# Mutating a minibinder against a bacterial tRNA methyltransferase

Our target is a putative bacterial tRNA (cytidine(34)-2'-O)-methyltransferase. The site we are looking at is formed mainly by two helices and their neighboring loops and strands, where hydrophobic side chains lie beside a run of acidic ones.

Here is the target: MHIVLVEPEIPQNTGSIARLAAATGSPLHLVGELGFSLEDRYLKRAGLDYWPFVDLYTHDDFADFVAEVEPSALFGFSTHAQRSYTEARYNEGDALIFGSESRGLPAELKQSLDPLWHIPMPGTGVRSLNLANAVSIVLYEGLRQLAVV

And here is our starting binder, 86 residues long: QFRRFRLFSLKNAEDRSPTYLAFYLEGIFKFAERRLRRARARGASRRERRRIIRQYVRAFYRLFRLIPDRALRRLIRRYIRIVRAQ

Predicted starting complex, target first:
Amino acid sequence: MHIVLVEPEIPQNTGSIARLAAATGSPLHLVGELGFSLEDRYLKRAGLDYWPFVDLYTHDDFADFVAEVEPSALFGFSTHAQRSYTEARYNEGDALIFGSESRGLPAELKQSLDPLWHIPMPGTGVRSLNLANAVSIVLYEGLRQLAVV
Amino acid sequence: QFRRFRLFSLKNAEDRSPTYLAFYLEGIFKFAERRLRRARARGASRRERRRIIRQYVRAFYRLFRLIPDRALRRLIRRYIRIVRAQ
């Protein structure tokens, strides 16, 4: 499965996700303008042990990602979506697509990736999950469906 | 491997959503523009530039035949016109 971060802003979150990607053999794609440099010390420090094992790719925009990678299907995640992430049927080569920490998915991309999916939050104290936590939850549901875990 | 430059090899294109195909077509178009821009910058011959154009136009025609969606077909024809004008 492909992990896709659209315009990620916080290097520590991307570093945590890179560790997850290495541990699961999942390609990691950074799409569009990043809120940090790939030479950022927090990013390098967070992933120093794992960077040799991360299949990391950068793409100028989402269309470049789709044409270059040819993912099997596109799954966008947003807190405003109506469908639970567990209702999706995941397959090998699918793209799991997450927005930036402050803005989520760009509006045009959200409209294009209909339907969108969400992670249900039964508690009442927060509006969204940390990006690295959201990626971990969705990825492992996909891996569970594929009987990898 | 340069399998992603085998523009005729998108498997199961007919099973992909219109959204998927729109992004894919835009990405292919941007690859064509970058290659033609680089070819001009290095002084490539008219013959070499026309070969690049034909490669991408053939890819667009293959996708056109597989995609019944009218809006996507119009988009493909627009991309063909732009690429040929290079």

Every structure and every effect of a mutation you will hear about is computed rather than measured. We compare each design with the best one so far, which I call the parent sequence.

## Tyrosine in place of Phe23

We begin in the binder's first helix, where Phe23 rests against the target's Phe62, Ala63, Val66, Leu109 and Ser112. Tyrosine here is predicted to make the binder bind far worse. No reliable pose emerges, so we have no contacts to explain why an added hydroxyl costs so much in this sequence. We keep the starting design.

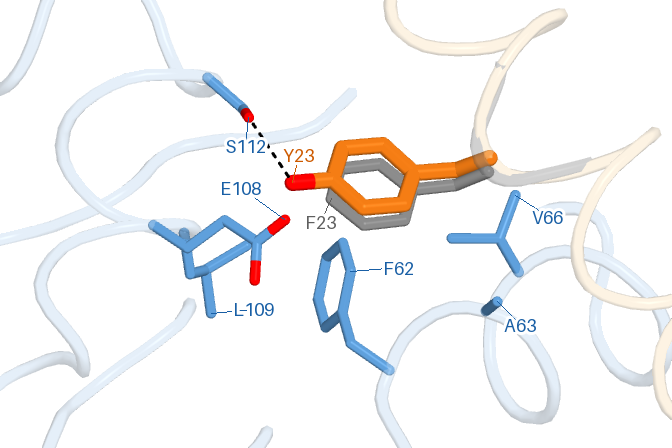
Tyrosine (new, orange) in place of Phe23 (old, gray), with target residues in blue, including Phe62, Val66, Leu109 and Ser112. The close-ups each come from a single predicted structure, whose polar contacts are dashed; the text follows the consensus of the predictions, so the two can differ.

## Glutamate in place of Arg4

Arg4, in the binder's opening loop, only grazes target Glu68. With glutamate there, predicted affinity stays about the same. The glutamate finds no lasting partner, which suggests that this position contributes little. The parent sequence stands.

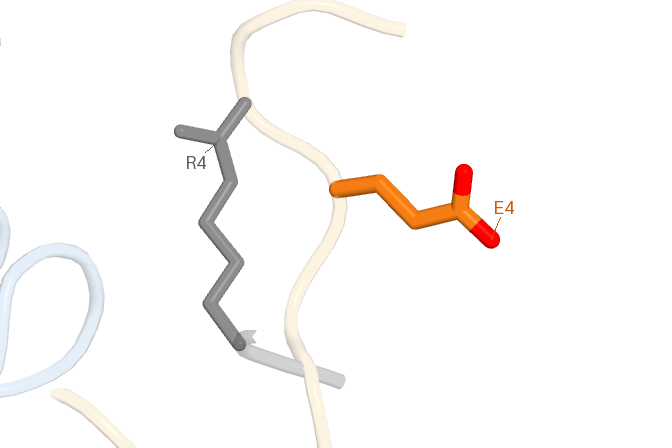
Glutamate in place of Arg4, with the old binder laid onto the new pose and no target residue near enough to draw.

## Leucine in place of Phe5, arginine in place of Lys30

The binder's loop residue Phe5 has no stable contact, while Lys30, on the first helix, forms salt bridges with target Asp61 and Asp64. The modeled complex suggests that these mutations together tighten binding.

Leu5 makes no stable contact either. Arg30 keeps both bridges and now lies against Asp64 as well as Asp61. Its broad charged group may suit the paired carboxylates, but we cannot credit either mutation alone. Both go forward.

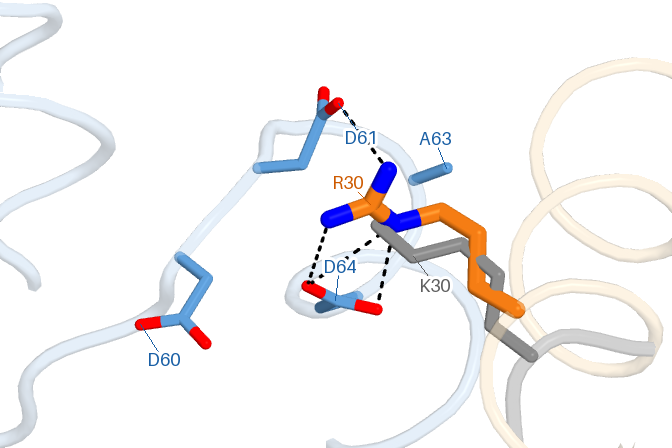
Arginine in place of Lys30, beside target Asp60, Asp61, Ala63 and Asp64.

## Tyrosine in place of Phe23, histidine in place of Phe31

On the binder's first helix, Phe23 covers the patch around target Phe62, and Phe31 touches target Ala67 and Glu68. This pair is predicted to make the binder bind better, and both join the parent sequence.

Tyr23 keeps the patch and adds a hydrogen bond to target Ser112, while His31 has no steady partner. Elsewhere, binder Phe8 meets target Ala67, binder Glu26 escapes the like charge of target Asp61, and binder Arg30 loses its bridge to target Asp64. Notice that the same tyrosine fared badly earlier. Its effect apparently depends on His31, on the mutations at positions 5 and 30, or on both.

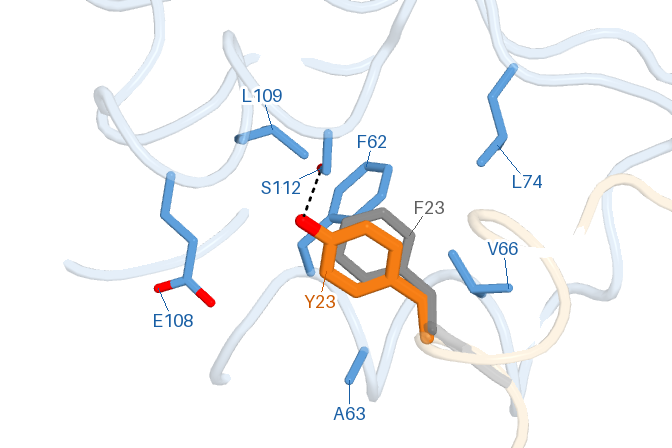
Tyrosine in place of Phe23, among target Phe62, Ala63, Val66, Leu109 and Ser112.

## Alanine in place of Thr19

Thr19, early in the binder's first helix, leans on target Ser112 and hydrogen-bonds to its backbone. With alanine, we expect affinity to fall sharply, so threonine stays. The binder has no dependable placement, perhaps because alanine is smaller and lacks the hydroxyl.

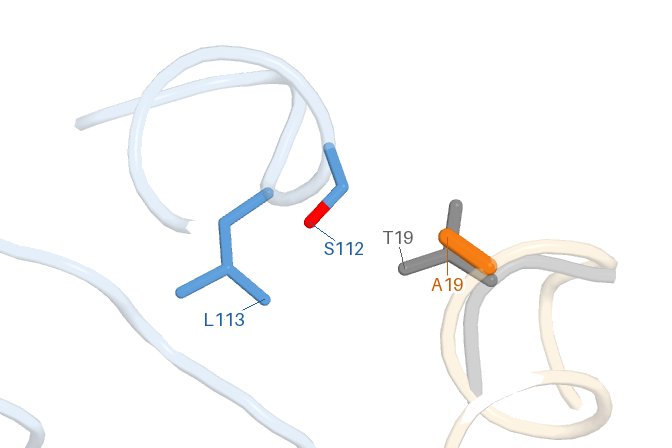
Alanine in place of Thr19, laid onto the parent's pose near target Ser112 and Leu113.

## Alanine in place of Tyr23

The binder's Tyr23 covers the hydrophobic patch and bonds to target Ser112. Modeling suggests that alanine greatly loosens binding. We get no convincing complex, probably because a methyl group cannot fill the space of a ring. We keep tyrosine.

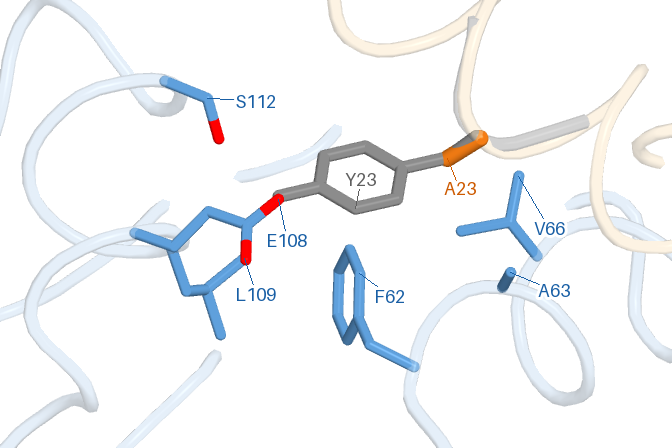
Alanine in place of Tyr23, laid onto the parent's pose near target Phe62, Val66, Leu109 and Ser112.

## Serine in place of Arg16

From the loop before the helix, binder Arg16 hydrogen-bonds to the backbone of target Pro71 and touches Ser72. Serine is predicted to make the binder bind far worse, and we leave it behind.

Ser16 holds no contact, likely because it is too short. The loop also trades partners: binder Ser9 gains a hydrogen bond to target Glu70, while binder Leu10 loses contact with that glutamate.

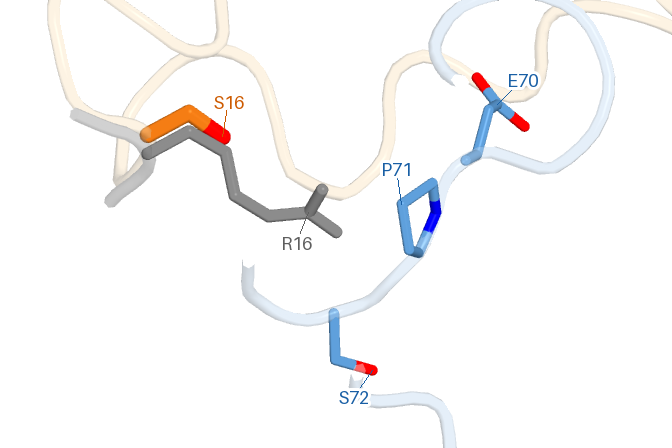
Serine in place of Arg16, with target Glu70, Pro71 and Ser72.

## Lysine in place of Thr19, glutamate in place of Tyr20

Binder Thr19 holds target Ser112. Its helix neighbor Tyr20 sits against target Val66, Pro71 and Leu74 and bonds to the Pro71 backbone. With both replaced, predicted affinity drops steeply. No trustworthy pose remains. Putting charges into these close contacts may be costly, though we cannot divide the blame. Neither mutation is kept.

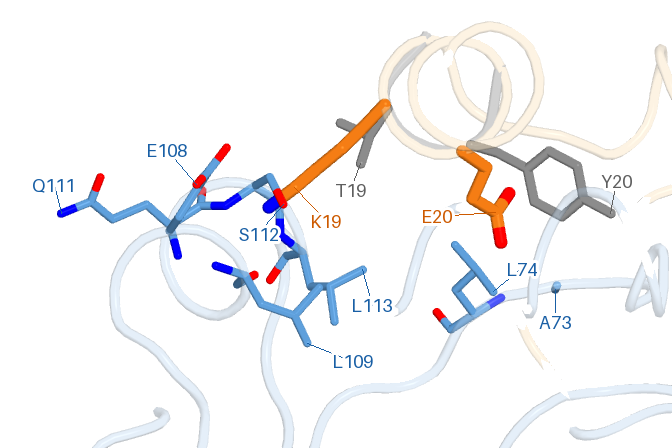
Lysine in place of Thr19 and glutamate in place of Tyr20, laid onto the parent's pose near target Leu74, Leu109 and Ser112.

## Lysine in place of Tyr20

Now binder Tyr20 changes alone, at its seat on target Val66, Pro71 and Leu74. Modeling suggests much looser binding, so the parent sequence stands. The pose is uncertain, but I infer that this spot prefers a ring to a charge, even a positive one near so many acids.

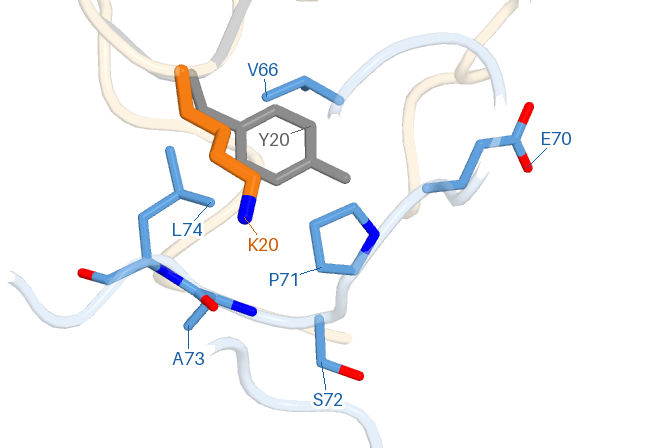
Lysine in place of Tyr20, laid onto the parent's pose near target Val66, Glu70, Pro71 and Leu74.

## Glycine in place of Phe8

Phe8, in the binder's opening loop, rests on target Ala67. Glycine is predicted to make the binder bind better, and we carry it forward.

Gly8 has no steady contact. Binder Leu5 gains contact with target Glu68, while binder Tyr24 loses its hydrogen bond to target Glu70. A more flexible loop may settle more comfortably, but the contacts alone do not explain the gain.

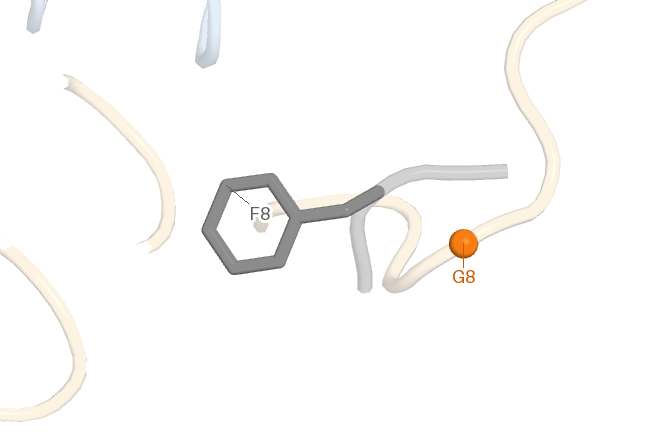
Glycine in place of Phe8, with the old binder laid onto the new pose and no target residue near enough to draw.

## Tyrosine in place of Arg16, asparagine in place of Tyr24

Binder Arg16 bonds to the target's Pro71 backbone, and Tyr24, on the binder's helix, lies across target Val66, Ala67 and Glu70. With these mutations, we expect a large decrease in affinity. The binder finds no reliable position, plausibly because two attachment points change at once, though either could be responsible. We keep neither.

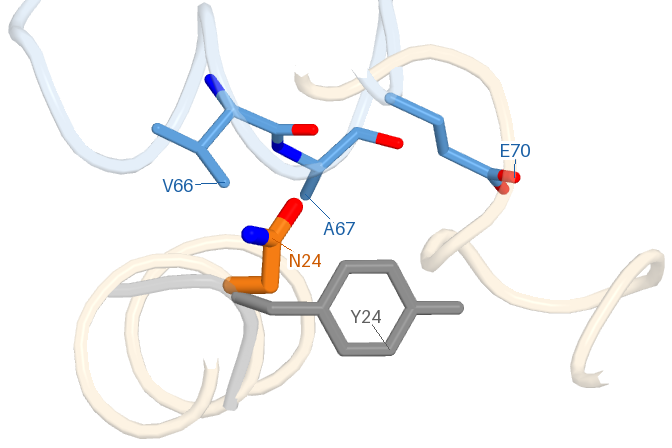
Asparagine in place of Tyr24, laid onto the parent's pose near target Val66, Ala67 and Glu70.

## Proline in place of Lys11

The binder's loop residue Lys11 just brushes target Glu70. Modeling suggests that proline loosens binding dramatically, so lysine stays. There is no clear pose, and so slight a contact hardly explains the loss. Proline may restrict the backbone in a way this loop cannot accommodate.

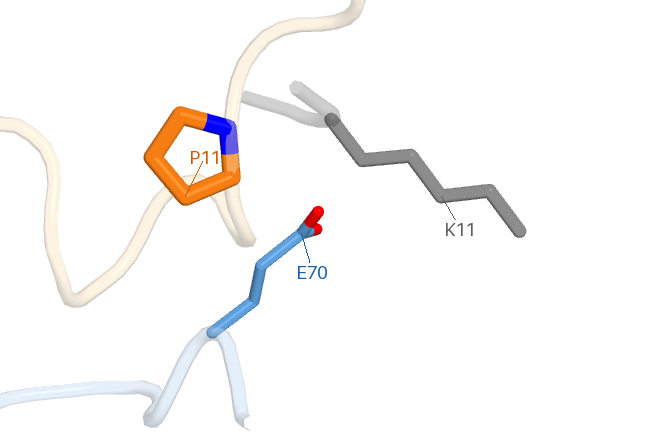
Proline in place of Lys11, laid onto the parent's pose near target Glu70.

## Alanine in place of Tyr23, aspartate in place of Gly27

Binder Tyr23 fills the hydrophobic patch, and Gly27, one turn along, lightly touches target Ala63, Asp64 and Ala67. The pair is predicted to make the binder bind far worse, and is dropped. No credible complex forms. Aspartate might be repelled by target Asp64, but alanine was already very damaging alone, so we learn little about position 27.

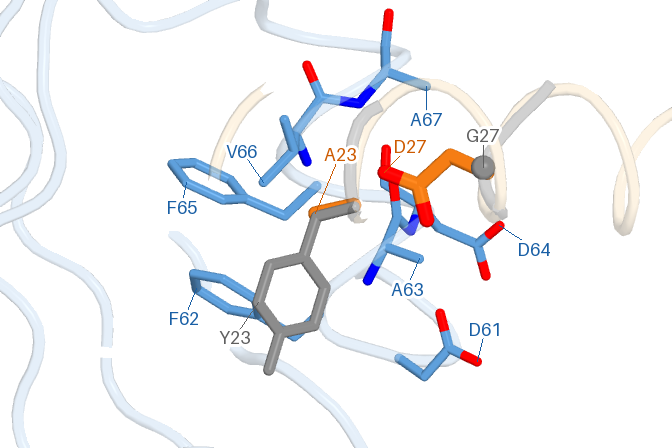
Alanine in place of Tyr23 and aspartate in place of Gly27, laid onto the parent's pose near target Phe62, Ala63, Asp64 and Ala67.

## Asparagine in place of Thr19

We return to binder Thr19, which touches target Ser112 and bonds to its backbone. With asparagine, predicted affinity falls a long way. Yet Asn19 makes both of those contacts, so they do not explain the result. Threonine's compact, branched shape may matter, and we retain it.

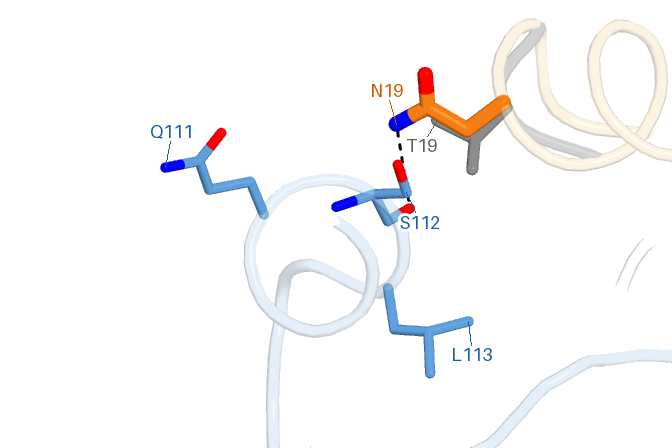
Asparagine in place of Thr19, beside target Gln111, Ser112 and Leu113.

## Phenylalanine in place of Gln1

At the binder's very tip, Gln1 skims target Leu56 and Tyr57. The modeled complex suggests that phenylalanine loosens binding. Phe1 only grazes Tyr57, so the ring seems to find no useful seat, although the cause of the loss is unclear. Glutamine stays.

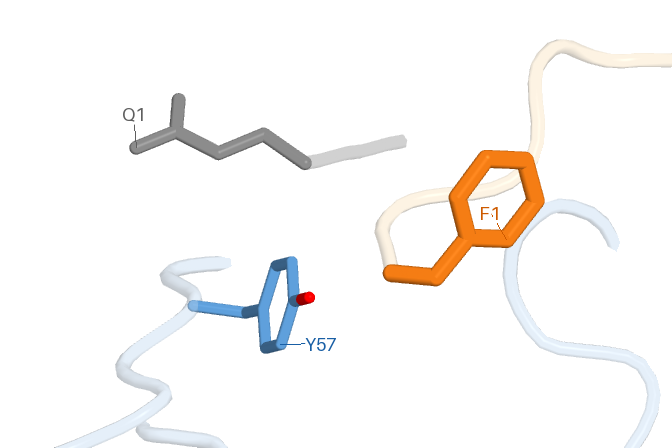
Phenylalanine in place of Gln1, near target Tyr57, with the old binder laid onto the new pose.

## Methionine in place of Tyr23

Recall that binder Tyr23 touches target Phe62, Ala63, Val66, Leu109 and Ser112. Methionine is predicted to make the binder bind far worse, so the parent sequence is unchanged.

Met23 still reaches Phe62, Val66 and Ser112, but loses Ala63, Leu109 and the hydrogen bond. Binder Thr19 also loses its bond to the target backbone. Binder Ile28 now meets target Ala67, and binder Arg34 bridges to target Asp60, evidently without compensating. A flexible chain probably cannot seat the helix as a broad ring does.

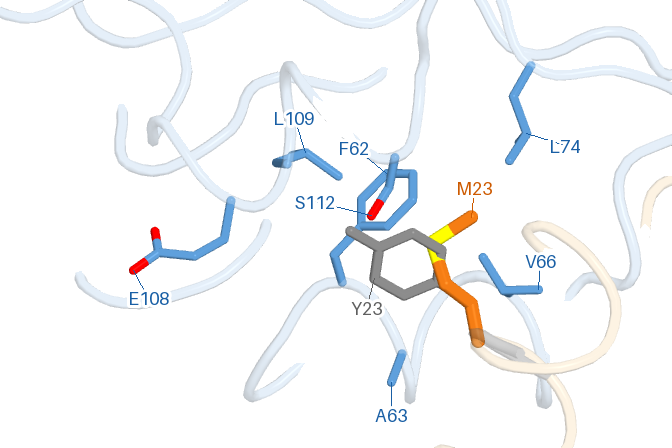
Methionine in place of Tyr23, among target Phe62, Ala63, Val66, Leu109 and Ser112.

## Arginine in place of Leu5, isoleucine in place of Gly27

The binder's loop residue Leu5 now rests on target Ala67 and Glu68, while its Gly27 sits lightly against target Ala63, Asp64 and Ala67. With both mutations, we expect affinity to plunge, and neither goes forward. There is no firm pose to inspect. Isoleucine may wedge the helices apart, but losing the leucine could matter too.

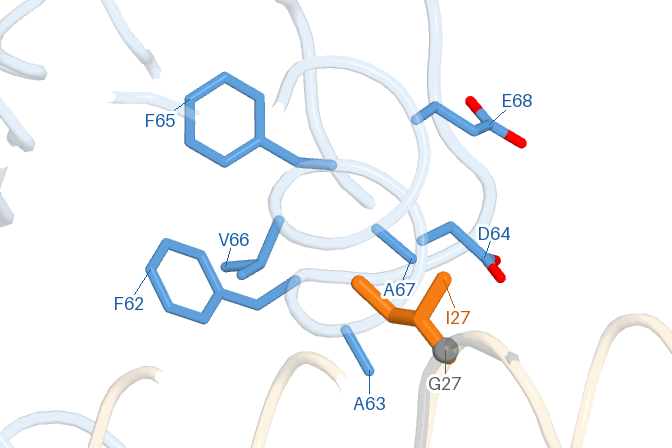
Isoleucine in place of Gly27, laid onto the parent's pose near target Ala63, Asp64 and Ala67.

## Lysine in place of Arg16

Binder Arg16 reaches from its loop to the backbone of target Pro71. The modeled complex suggests that lysine tightens binding, and we keep it. Lys16 hydrogen-bonds to the backbones of both Pro71 and Ser72. It probably preserves the necessary reach while fitting a compact charged tip between the two carbonyls.

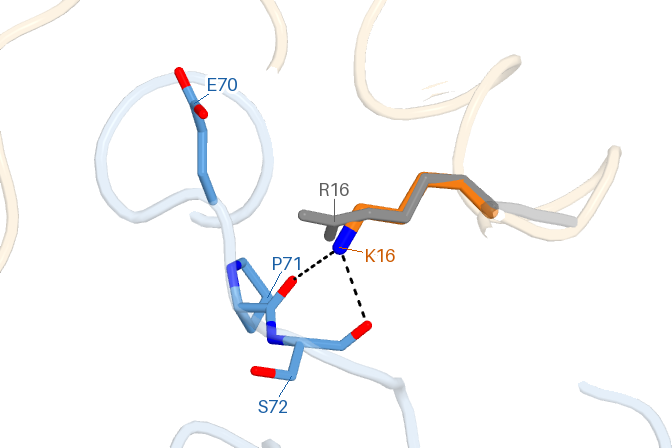
Lysine in place of Arg16, beside target Glu70, Pro71 and Ser72.

## What this target wants

That brings us to the best design overall: QFRRLRLGSLKNAEDKSPTYLAYYLEGIFRHAERRLRRARARGASRRERRRIIRQYVRAFYRLFRLIPDRALRRLIRRYIRIVRAQ

It carries Leu5, Gly8, Lys16, Tyr23, Arg30 and His31. It is predicted to bind far better than the start, with a confidently modeled interface.

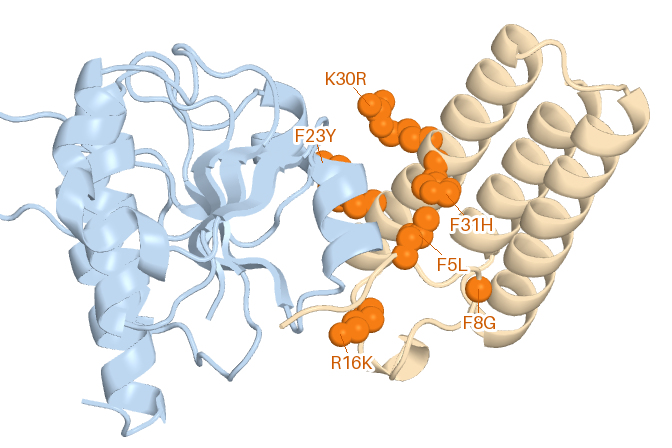
The whole final complex, with the target pale blue, the binder pale orange and the side chains that differ from the start as orange spheres.

So what should you take away? The predictions favor an aromatic face on the binder's first helix, with Tyr20, Tyr23 and Tyr24 gathered around target Val66. Tyrosine at position 23 depends on the surrounding sequence, and Tyr24 is never tested alone. They also favor precise hydrogen bonds to the target backbone, from threonine at binder position 19 to Ser112, and from a long, positive side chain at position 16, preferably lysine, to Pro71 and Ser72.

Further along the helix, binder Arg30 pairs with target Asp61 and, once again, Asp64, which binder Arg34 also engages. Binder Glu26 is back near Asp61, an apparently tolerated repulsion. The binder's opening loop adds hydrophobic contacts through Phe2, Leu5 and Leu10, and does better with glycine than phenylalanine at position 8.

The predictions argue against removing the ring at binder position 23, putting charge at 20, replacing Thr19, shortening 16 to serine or placing proline at 11. Glycine is the cautious choice at 27, though that evidence comes only from paired mutations.